Shaping a helical minibinder against a Parapedobacter protein

The starting design is an 87-residue minibinder that lays two helices across the strands and loops of its target, a large polyvalent protein associated domain-containing protein from Parapedobacter, or possibly one domain of it.

Target sequence: MEKSEDTFEIRLAGRLMDKPVLIRPEQTTDGIPVYHCLLEGRSISQLRQEPSGEWTQIWGDFPPEIIRQLGESIMQHMG

Starting binder: SLSPNERAVLRLIEKAARYAYDFLAHVAELVGTAEALQERRDELIGKFMNMIRFFAKHDGLELTPELEELGRRRIEEVFDKVIREMQ

This is the structural model for those sequences.
């Protein structure tokens, strides 16, 4: 399914992330969304928000503070 | 012929291989040398195997030992490809 307007950018503070992180929301078979994170067109992580409200990194190397910032920005964008 | 479960797991493994290549190319640029990337080989392969296990469980797929080993070999091939590209 095409979702051409679902992707959005998040800019993070920090020297390692001076480029925007593109976020692509993705649906799974259990209905809990996964958020694919891309940097310069490369897949670098997938995140999800647990029912508790906690953000977990399914795979990738984002440190916990970056995961928290991404989660907050995703929530703000998704409204 | 492959069962529906086997087909689905193979699709997952190939998707994981694509993600692994992108991610490893990114890490390769950050660390700069093949030696530095090799130091993280077991860790990174393990992370992608955990990703495969996560999505298999999440999607209700059975990872038999044969399929799990196939996934590991595929991820190792991707890692080795990135190493060769650095050298």
């Amino acid at each position: 399914m095409e979702k051409s307007e679902d992707t959005f950018e998040i800019r993070l503070a920090g020297r390692l992330m001076d480029k925007p992180v593109l976020i692509r929301p993705e649906q799974t078979t259990d209905g809990i969304p996964v958020y694919h994170c891309l940097l310069e067109g490369r897949s670098i992580s997938q995140l999800r928000q647990e029912p508790s409200g906690e953000w977990t990194q399914i795979w990738g190397d984002f440190p916990p503070e970056i995961i928290r910032q991404l989660g907050e920005s995703i929530m703000q964008h998704m409204g | 012929s492959l069962s529906p479960n086997e087909r689905a797991v193979l699709r997952l493994i190939e998707k994981a291989a694509r993600y692994a290549y992108d991610f490893l190319a990114h890490v390769a640029e950050l660390v700069g040398t093949a030696e530095a990337l090799q130091e993280r080989r077991d860790e990174l392969i393990g992370k992608f195997m955990n990703m495969i296990r996560f999505f298999a469980k999440h999607d209700g797929l059975e990872l038999t030992p044969e399929l799990e080993e196939l996934g590991r070999r595929r991820i190792e091939e991707v890692f080795d490809k990135v190493i060769r590209e650095m050298q």

Residues belong to the binder unless marked as the target's. On helix 1, Y19 and F23 lie against target W59, D22 hydrogen-bonds to the backbone of target S43, and E29 pairs with target R42. Helix 2 brings R40 and K47 to target D61, F48 and M51 to target W59, F54 and F55 to target I58, and H58 and D59 to the target's T28–D30 stretch. All structures and outcomes here are computed predictions, not measurements, and real binding may differ.

What happens with A25→W and K47→H, when A25 grazes target R42 and K47 forms a salt bridge with target D61? The modelled interface deteriorates sharply, and the starting design remains the parent, the best so far on which changes are made. The mutant cannot be placed reliably. Mostly neutral histidine may forfeit the salt bridge, or tryptophan may be too bulky.

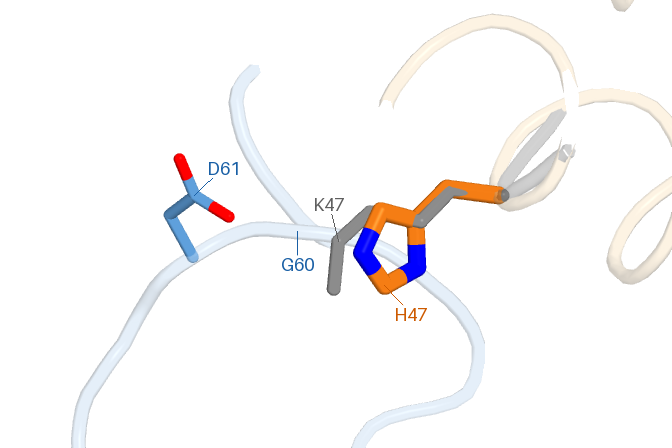
K47→H laid onto the parent's pose, with the old side chain gray, the new one orange, and target G60 and D61 blue. Here and below, any dashes link polar atoms that lie close in one sampled model; the discussion ignores those that don't recur across predictions.

Y19 rests against target H36, S43 and W59, and F55 against target Q46 and I58. How do Y19→M and F55→H fare? They bring a predicted gain, and this mutant becomes the parent. M19 keeps the same partners and H55 hydrogen-bonds to target Q46, while H58 slips off target T28. A polar ring may suit the glutamine's amide better than phenylalanine does, though either change could be responsible.

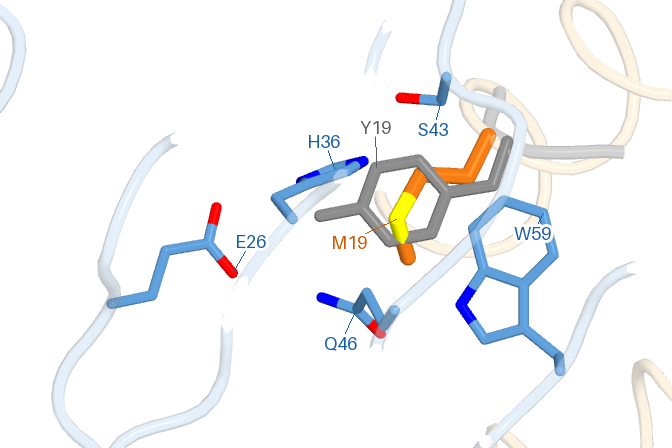
Y19→M among target E26, H36, S43, Q46 and W59.

M51 touches target W59, while D59 now only brushes target T28 and T29. What follows from M51→A and D59→Y? The result is a predicted loss, so the parent stays. A51 still reaches target W59, and Y59 merely skims target Q27, T28 and T29. Alanine probably covers less of the tryptophan, with little compensation from tyrosine.

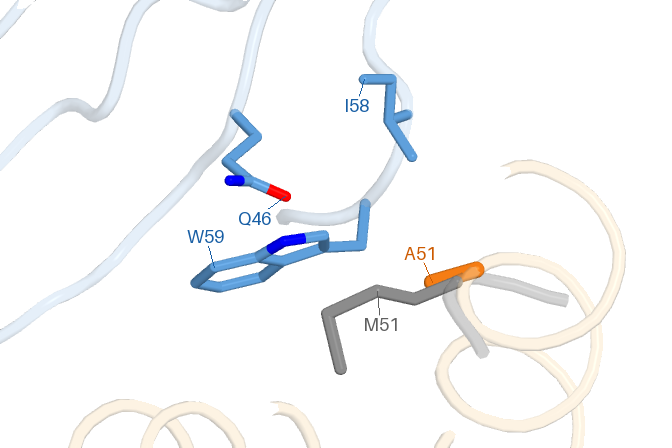
M51→A beside target Q46, I58 and W59.

On helix 1, A25 hardly reaches target R42 and H26 leans on target I44. What do A25→L and H26→N do? The modelled interface improves, and both are carried forward. L25 lies against target R42, N26 retains target I44, and F54 gains target V34. H58 regains target T28 and adds a backbone hydrogen bond with target D30, losing bonds to target T29 and R48. Leucine plausibly helps by covering the arginine's hydrocarbon stem, but its effect is not isolated.

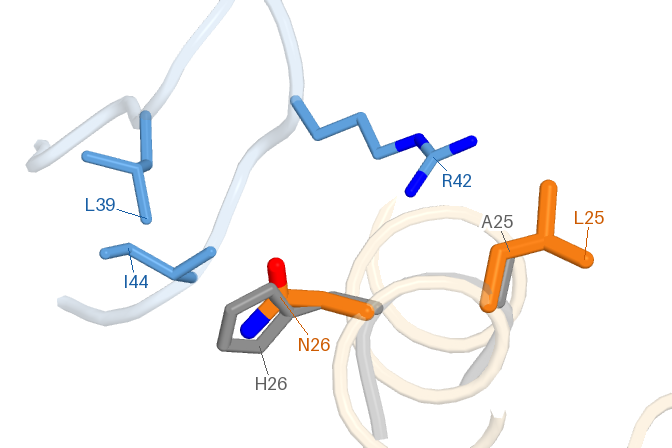
H26→N and A25→L with target L39, R42 and I44.

Target R42 now has L25 alongside it and a salt bridge from E29. How does it receive L25→E and E29→D? The prediction is essentially unchanged, and the parent is kept. D29 preserves the bridge, E25 makes only glancing contact, and M51 picks up target I58. A shorter acid seems adequate at position 29.

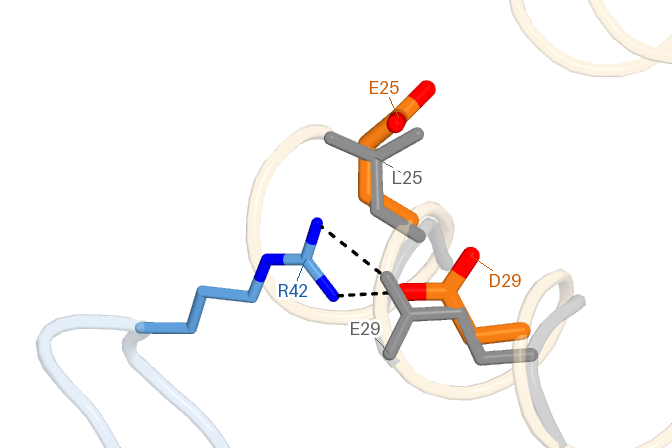
L25→E and E29→D next to target R42.

D22 contacts target R42 and S43, bonding to the serine's backbone, and K47 now bonds to the backbone of target G60. What comes of D22→G and K47→I? A large predicted loss rules the pair out, and no dependable binding position emerges. Neither new residue can make those side-chain hydrogen bonds, and glycine may also loosen helix 1.

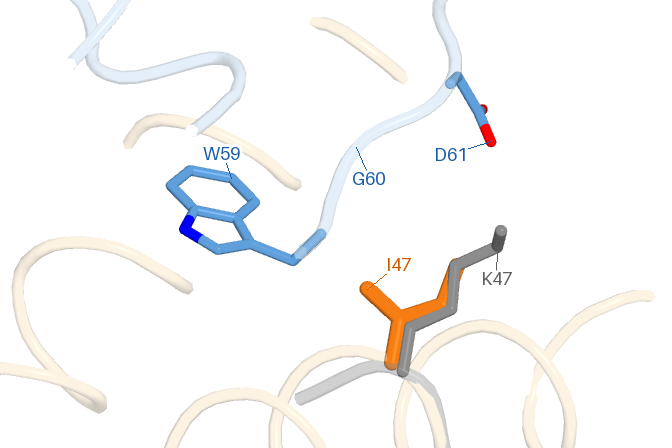
K47→I laid onto the parent's pose, near target W59, G60 and D61.

Neither L30 on helix 1 nor I75 on helix 3 keeps contact with the target. What is the effect of L30→Q and I75→V? The modelled interface improves, making this the new parent. Both positions still lack steady target contact, and F48 loses its hold on target W59. The contacts do not explain the gain.

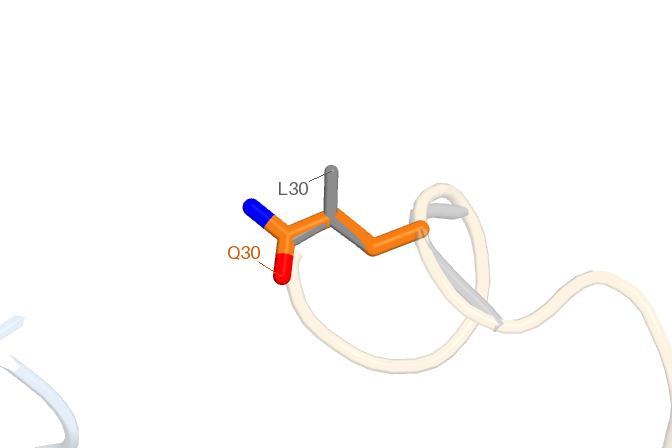
L30→Q, with no target residue close enough to draw.

G71 and V78, both on helix 3, also lie outside the interface. What about G71→A and V78→T? The modelled interface holds about level, and neither change is adopted. The new side chains make no lasting target contact, and any effects on the helix may be small or may cancel.

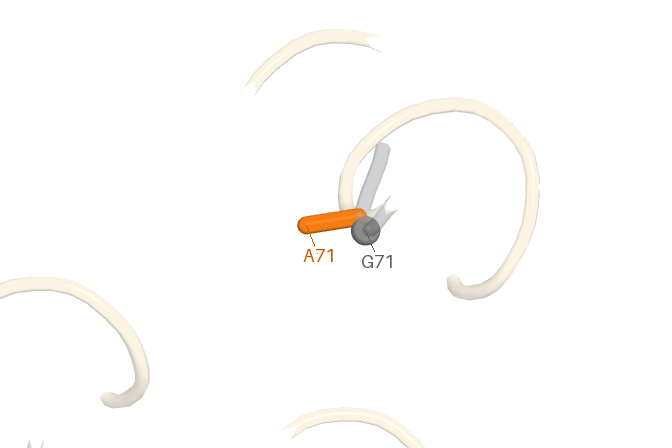
G71→A, with no target residue within drawing range.

M19 meets target H36, S43 and W59. H58 nestles among target T28, D30 and I32, hydrogen-bonding to the aspartate through both backbone and side chain. Where do M19→V and H58→P lead? They lead to a steep predicted loss and are dropped. The mutant's placement is uncertain. Proline lacks a backbone NH and could distort the end of helix 2, while valine has less reach than methionine.

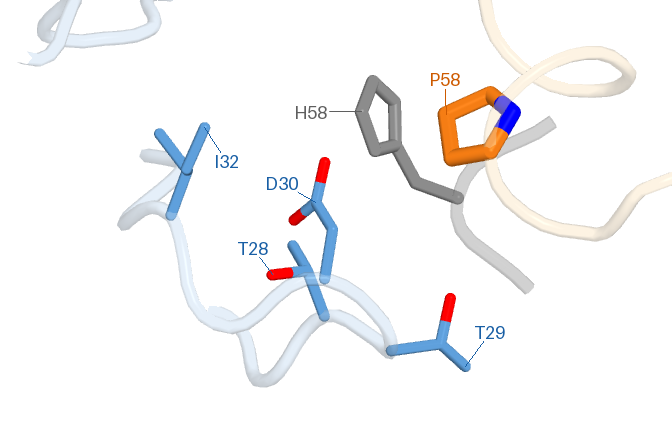
H58→P beside target T28, T29, D30 and I32.

With H58 bonded to target D30, and D59 now bonded to the backbone and side chain of target T29, how do H58→R and D59→E turn out? The modelled interface deteriorates severely, leaving the parent in place. No trustworthy complex is predicted. Both replacements are longer and may overshoot the loop's hydrogen-bonding groups, even though glutamate keeps the charge.

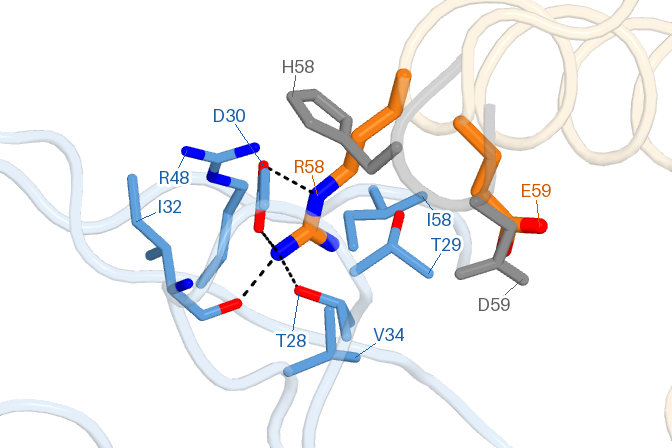
H58→R and D59→E with target T28, T29, D30 and their neighbors.

What if M19→K replaces the side chain against target H36, S43 and W59, while R40→K alters the salt-bridge partner of target D61? The predicted loss is large, and both are discarded. The binder finds no settled position. Charge may be unwelcome at position 19, or lysine may fail to reproduce arginine's reach and forked grip on an acid.

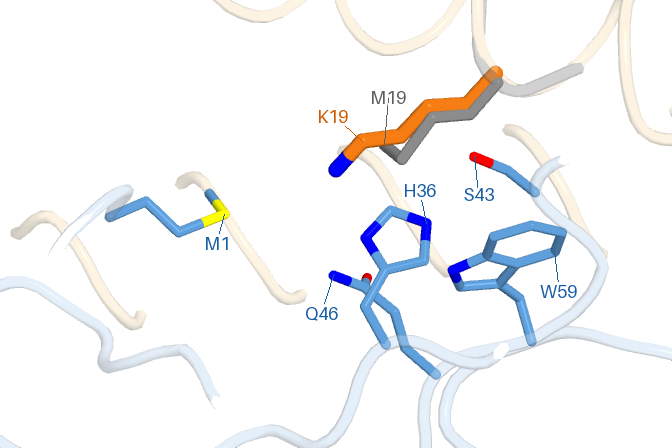
M19→K laid onto the parent's pose, near target H36, S43, Q46 and W59.

F23 spans target I44, W59, G60 and D61 and shares a backbone hydrogen bond with target S43, while H58 holds target D30. What do F23→L and H58→M yield? The modelled interface deteriorates greatly, so the parent stands. L23 loses target D61 and the backbone bond. M58 touches target D30 without bonding to it, making a backbone hydrogen bond to target T29 instead. New contacts elsewhere, including F48 with target W59, apparently cannot replace what the rings provide.

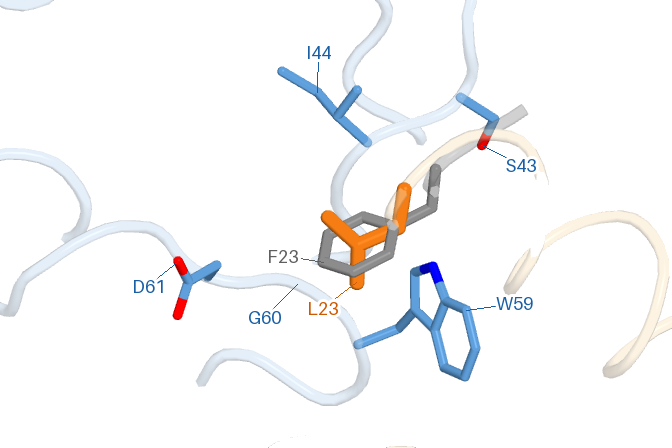
F23→L among target S43, I44, W59, G60 and D61.

E29 pairs with target R42, whereas E43 sits near the like charge of target D61. How does a mutant with E29→L and E43→D compare? It shows a predicted loss and is set aside. L29 scarcely reaches the arginine, and D43 remains near the target's acid. The likely cost is a salt bridge surrendered with the repulsion unresolved.

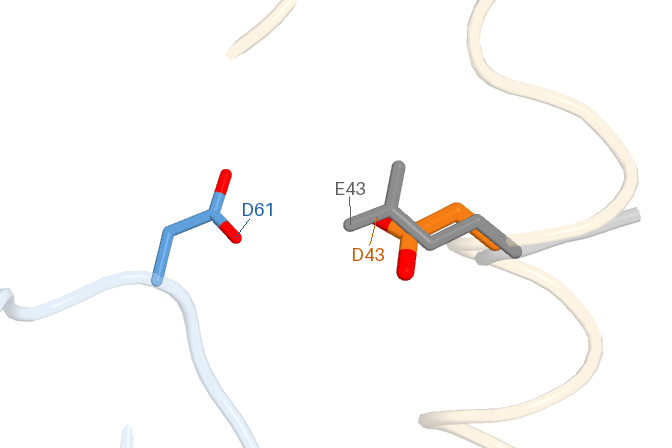
E43→D next to target D61.

R40 bridges to target D61, and H58 fits against target T28, D30 and I32. What results from R40→K and H58→S? A heavy predicted loss leaves the parent unchanged, with no reliable arrangement for the mutant. Serine may be too small to fill histidine's place. However, both mutants containing R40→K fare badly, so that change is also suspect.

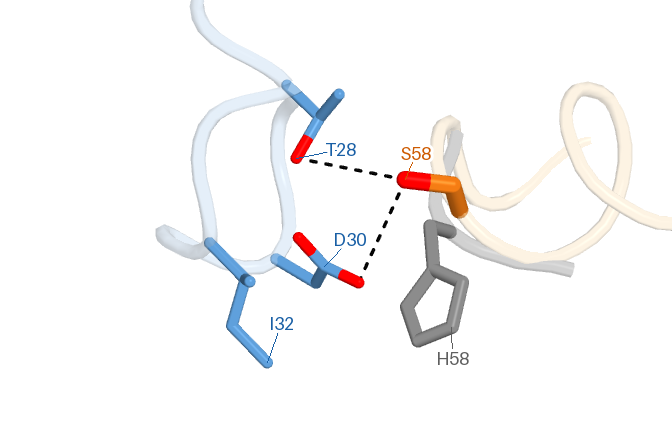
H58→S beside target T28, D30 and I32.

How do M19→F and D59→N play out, given that M19 adjoins target H36, S43 and W59 and D59 bonds to target T29? The modelled interface deteriorates markedly, and neither is retained. The new contacts cannot be read with confidence. Since the starting design accommodates tyrosine at position 19, ring size alone is a weak explanation, and the loop may prefer a charged hydrogen-bond acceptor.

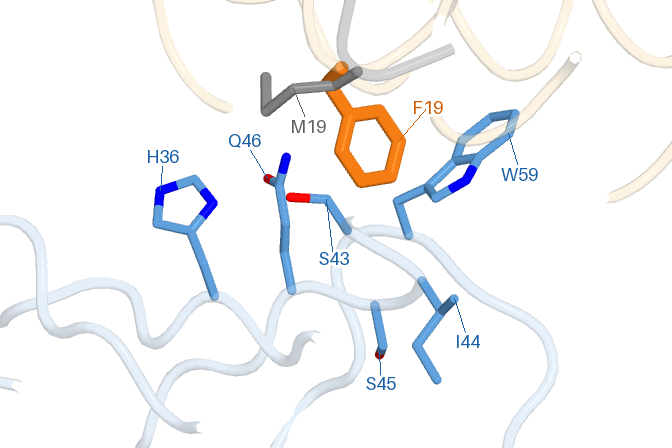
M19→F with nearby target residues including H36, S43 and W59.

E29 forms its salt bridge with target R42, and F54 sits against target V34, R48 and I58. What should be expected of E29→I and F54→Y? This pair gives a large predicted loss and goes no further. The binder has no clear placement. Isoleucine cannot form the bridge, and tyrosine's hydroxyl may be hard to accommodate on a largely nonpolar patch.

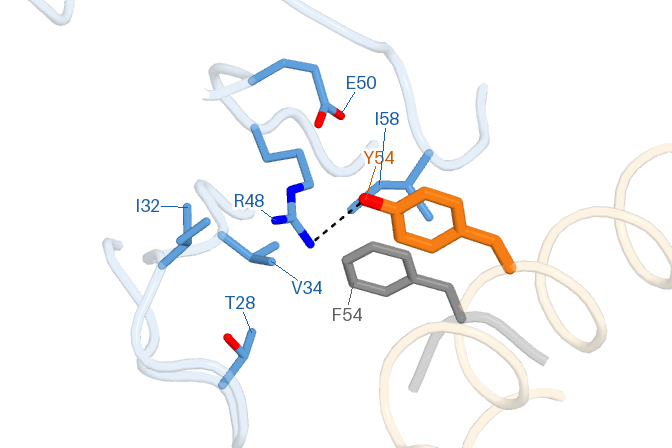
F54→Y with nearby target residues including V34, R48 and I58.

A17 on helix 1 and I52 on helix 2 have no consistent target partners. What happens with A17→L and I52→L? A predicted gain makes this mutant the parent. Neither leucine steadily touches the target, but A20, K47 and F48 now meet target W59. Meanwhile M19 leaves target H36 and W59, and D22 lies less closely against target S43. Altered packing within the binder may reseat the helices around the tryptophan.

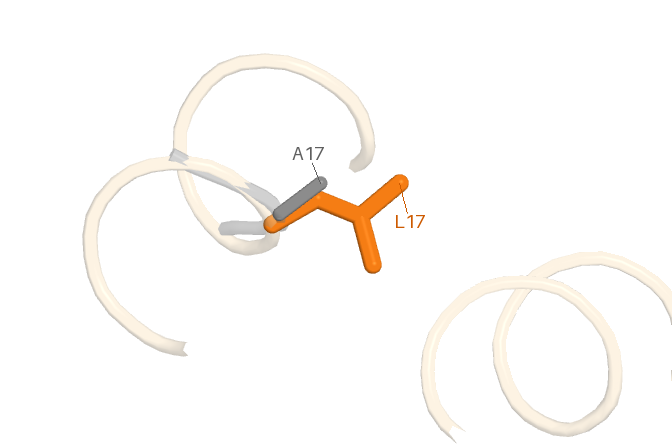
A17→L, with no target residue near enough to show.

L25 lies along target R42 and N26 against target I44. How do L25→E and N26→K perform? The modelled interface deteriorates sharply, and the parent is retained. E25 only grazes target R42, while K26 keeps target I44. A20 loses target W59, K47 its bond to target G60, and H58 its contact with target I32. Because L25→E is tolerated in an earlier mutant, suspicion falls on lysine, whose charge may repel target R42.

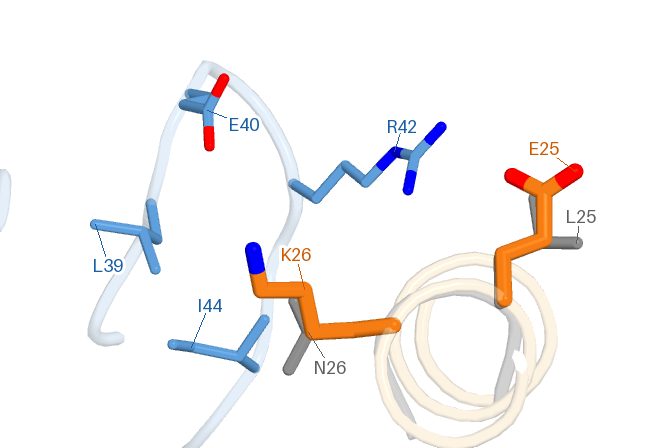
N26→K and L25→E with target L39, E40, R42 and I44.

F48 contacts target W59, and F54 covers target V34, R48 and I58. What do F48→M and F54→N bring? They bring a large predicted loss and are not kept. No convincing complex emerges. Small, polar asparagine probably covers the target's valine and isoleucine poorly, though losing the ring at position 48 may contribute.

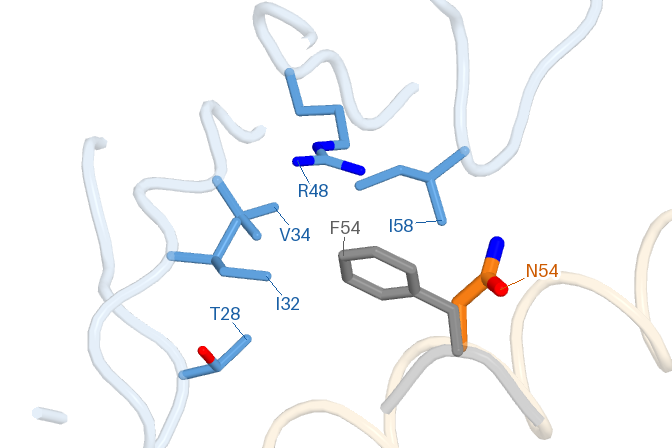
F54→N laid onto the parent's pose, near target V34, R48 and I58.

The best design overall carries A17→L, Y19→M, A25→L, H26→N, L30→Q, I52→L, F55→H and I75→V. Its interface is confidently modelled and represents a large predicted gain over the start.

Final binder: SLSPNERAVLRLIEKALRMAYDFLLNVAEQVGTAEALQERRDELIGKFMNMLRFHAKHDGLELTPELEELGRRRVEEVFDKVIREMQ

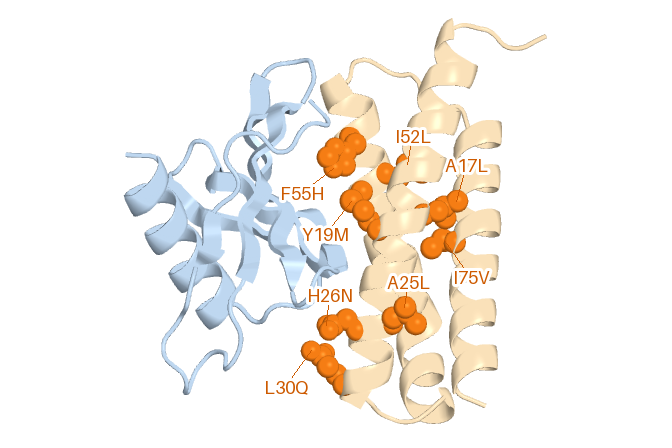
The final complex, with the target pale blue, the binder pale orange, and side chains that differ from the start as orange spheres.

For this target, the predictions favor a nonpolar center. A20, F23, F48 and M51 gather around target W59, and F54 covers target V34 and I58. Phenylalanine appears to suit positions 23 and 54, and a long hydrophobic side chain position 51. Beside them, H55 offers a hydrogen bond to target Q46. Positions away from the interface also deserve attention, since they can shift these contacts.

Around that center, the predictions favor well-placed polar groups: H58 and D59 at the target's T29–D30 loop, D22 and K47 at the backbone of target S43 and G60, and salt bridges from K15 to target E26, R40 to target D61, and either acid at position 29 to target R42. Because the changes come in pairs, individual blame remains an inference. Still, the predictions argue against replacing H58 or D59, removing the acid at position 29, shrinking the central hydrophobic side chains, making position 54 more polar, or putting lysine at position 19 or 26.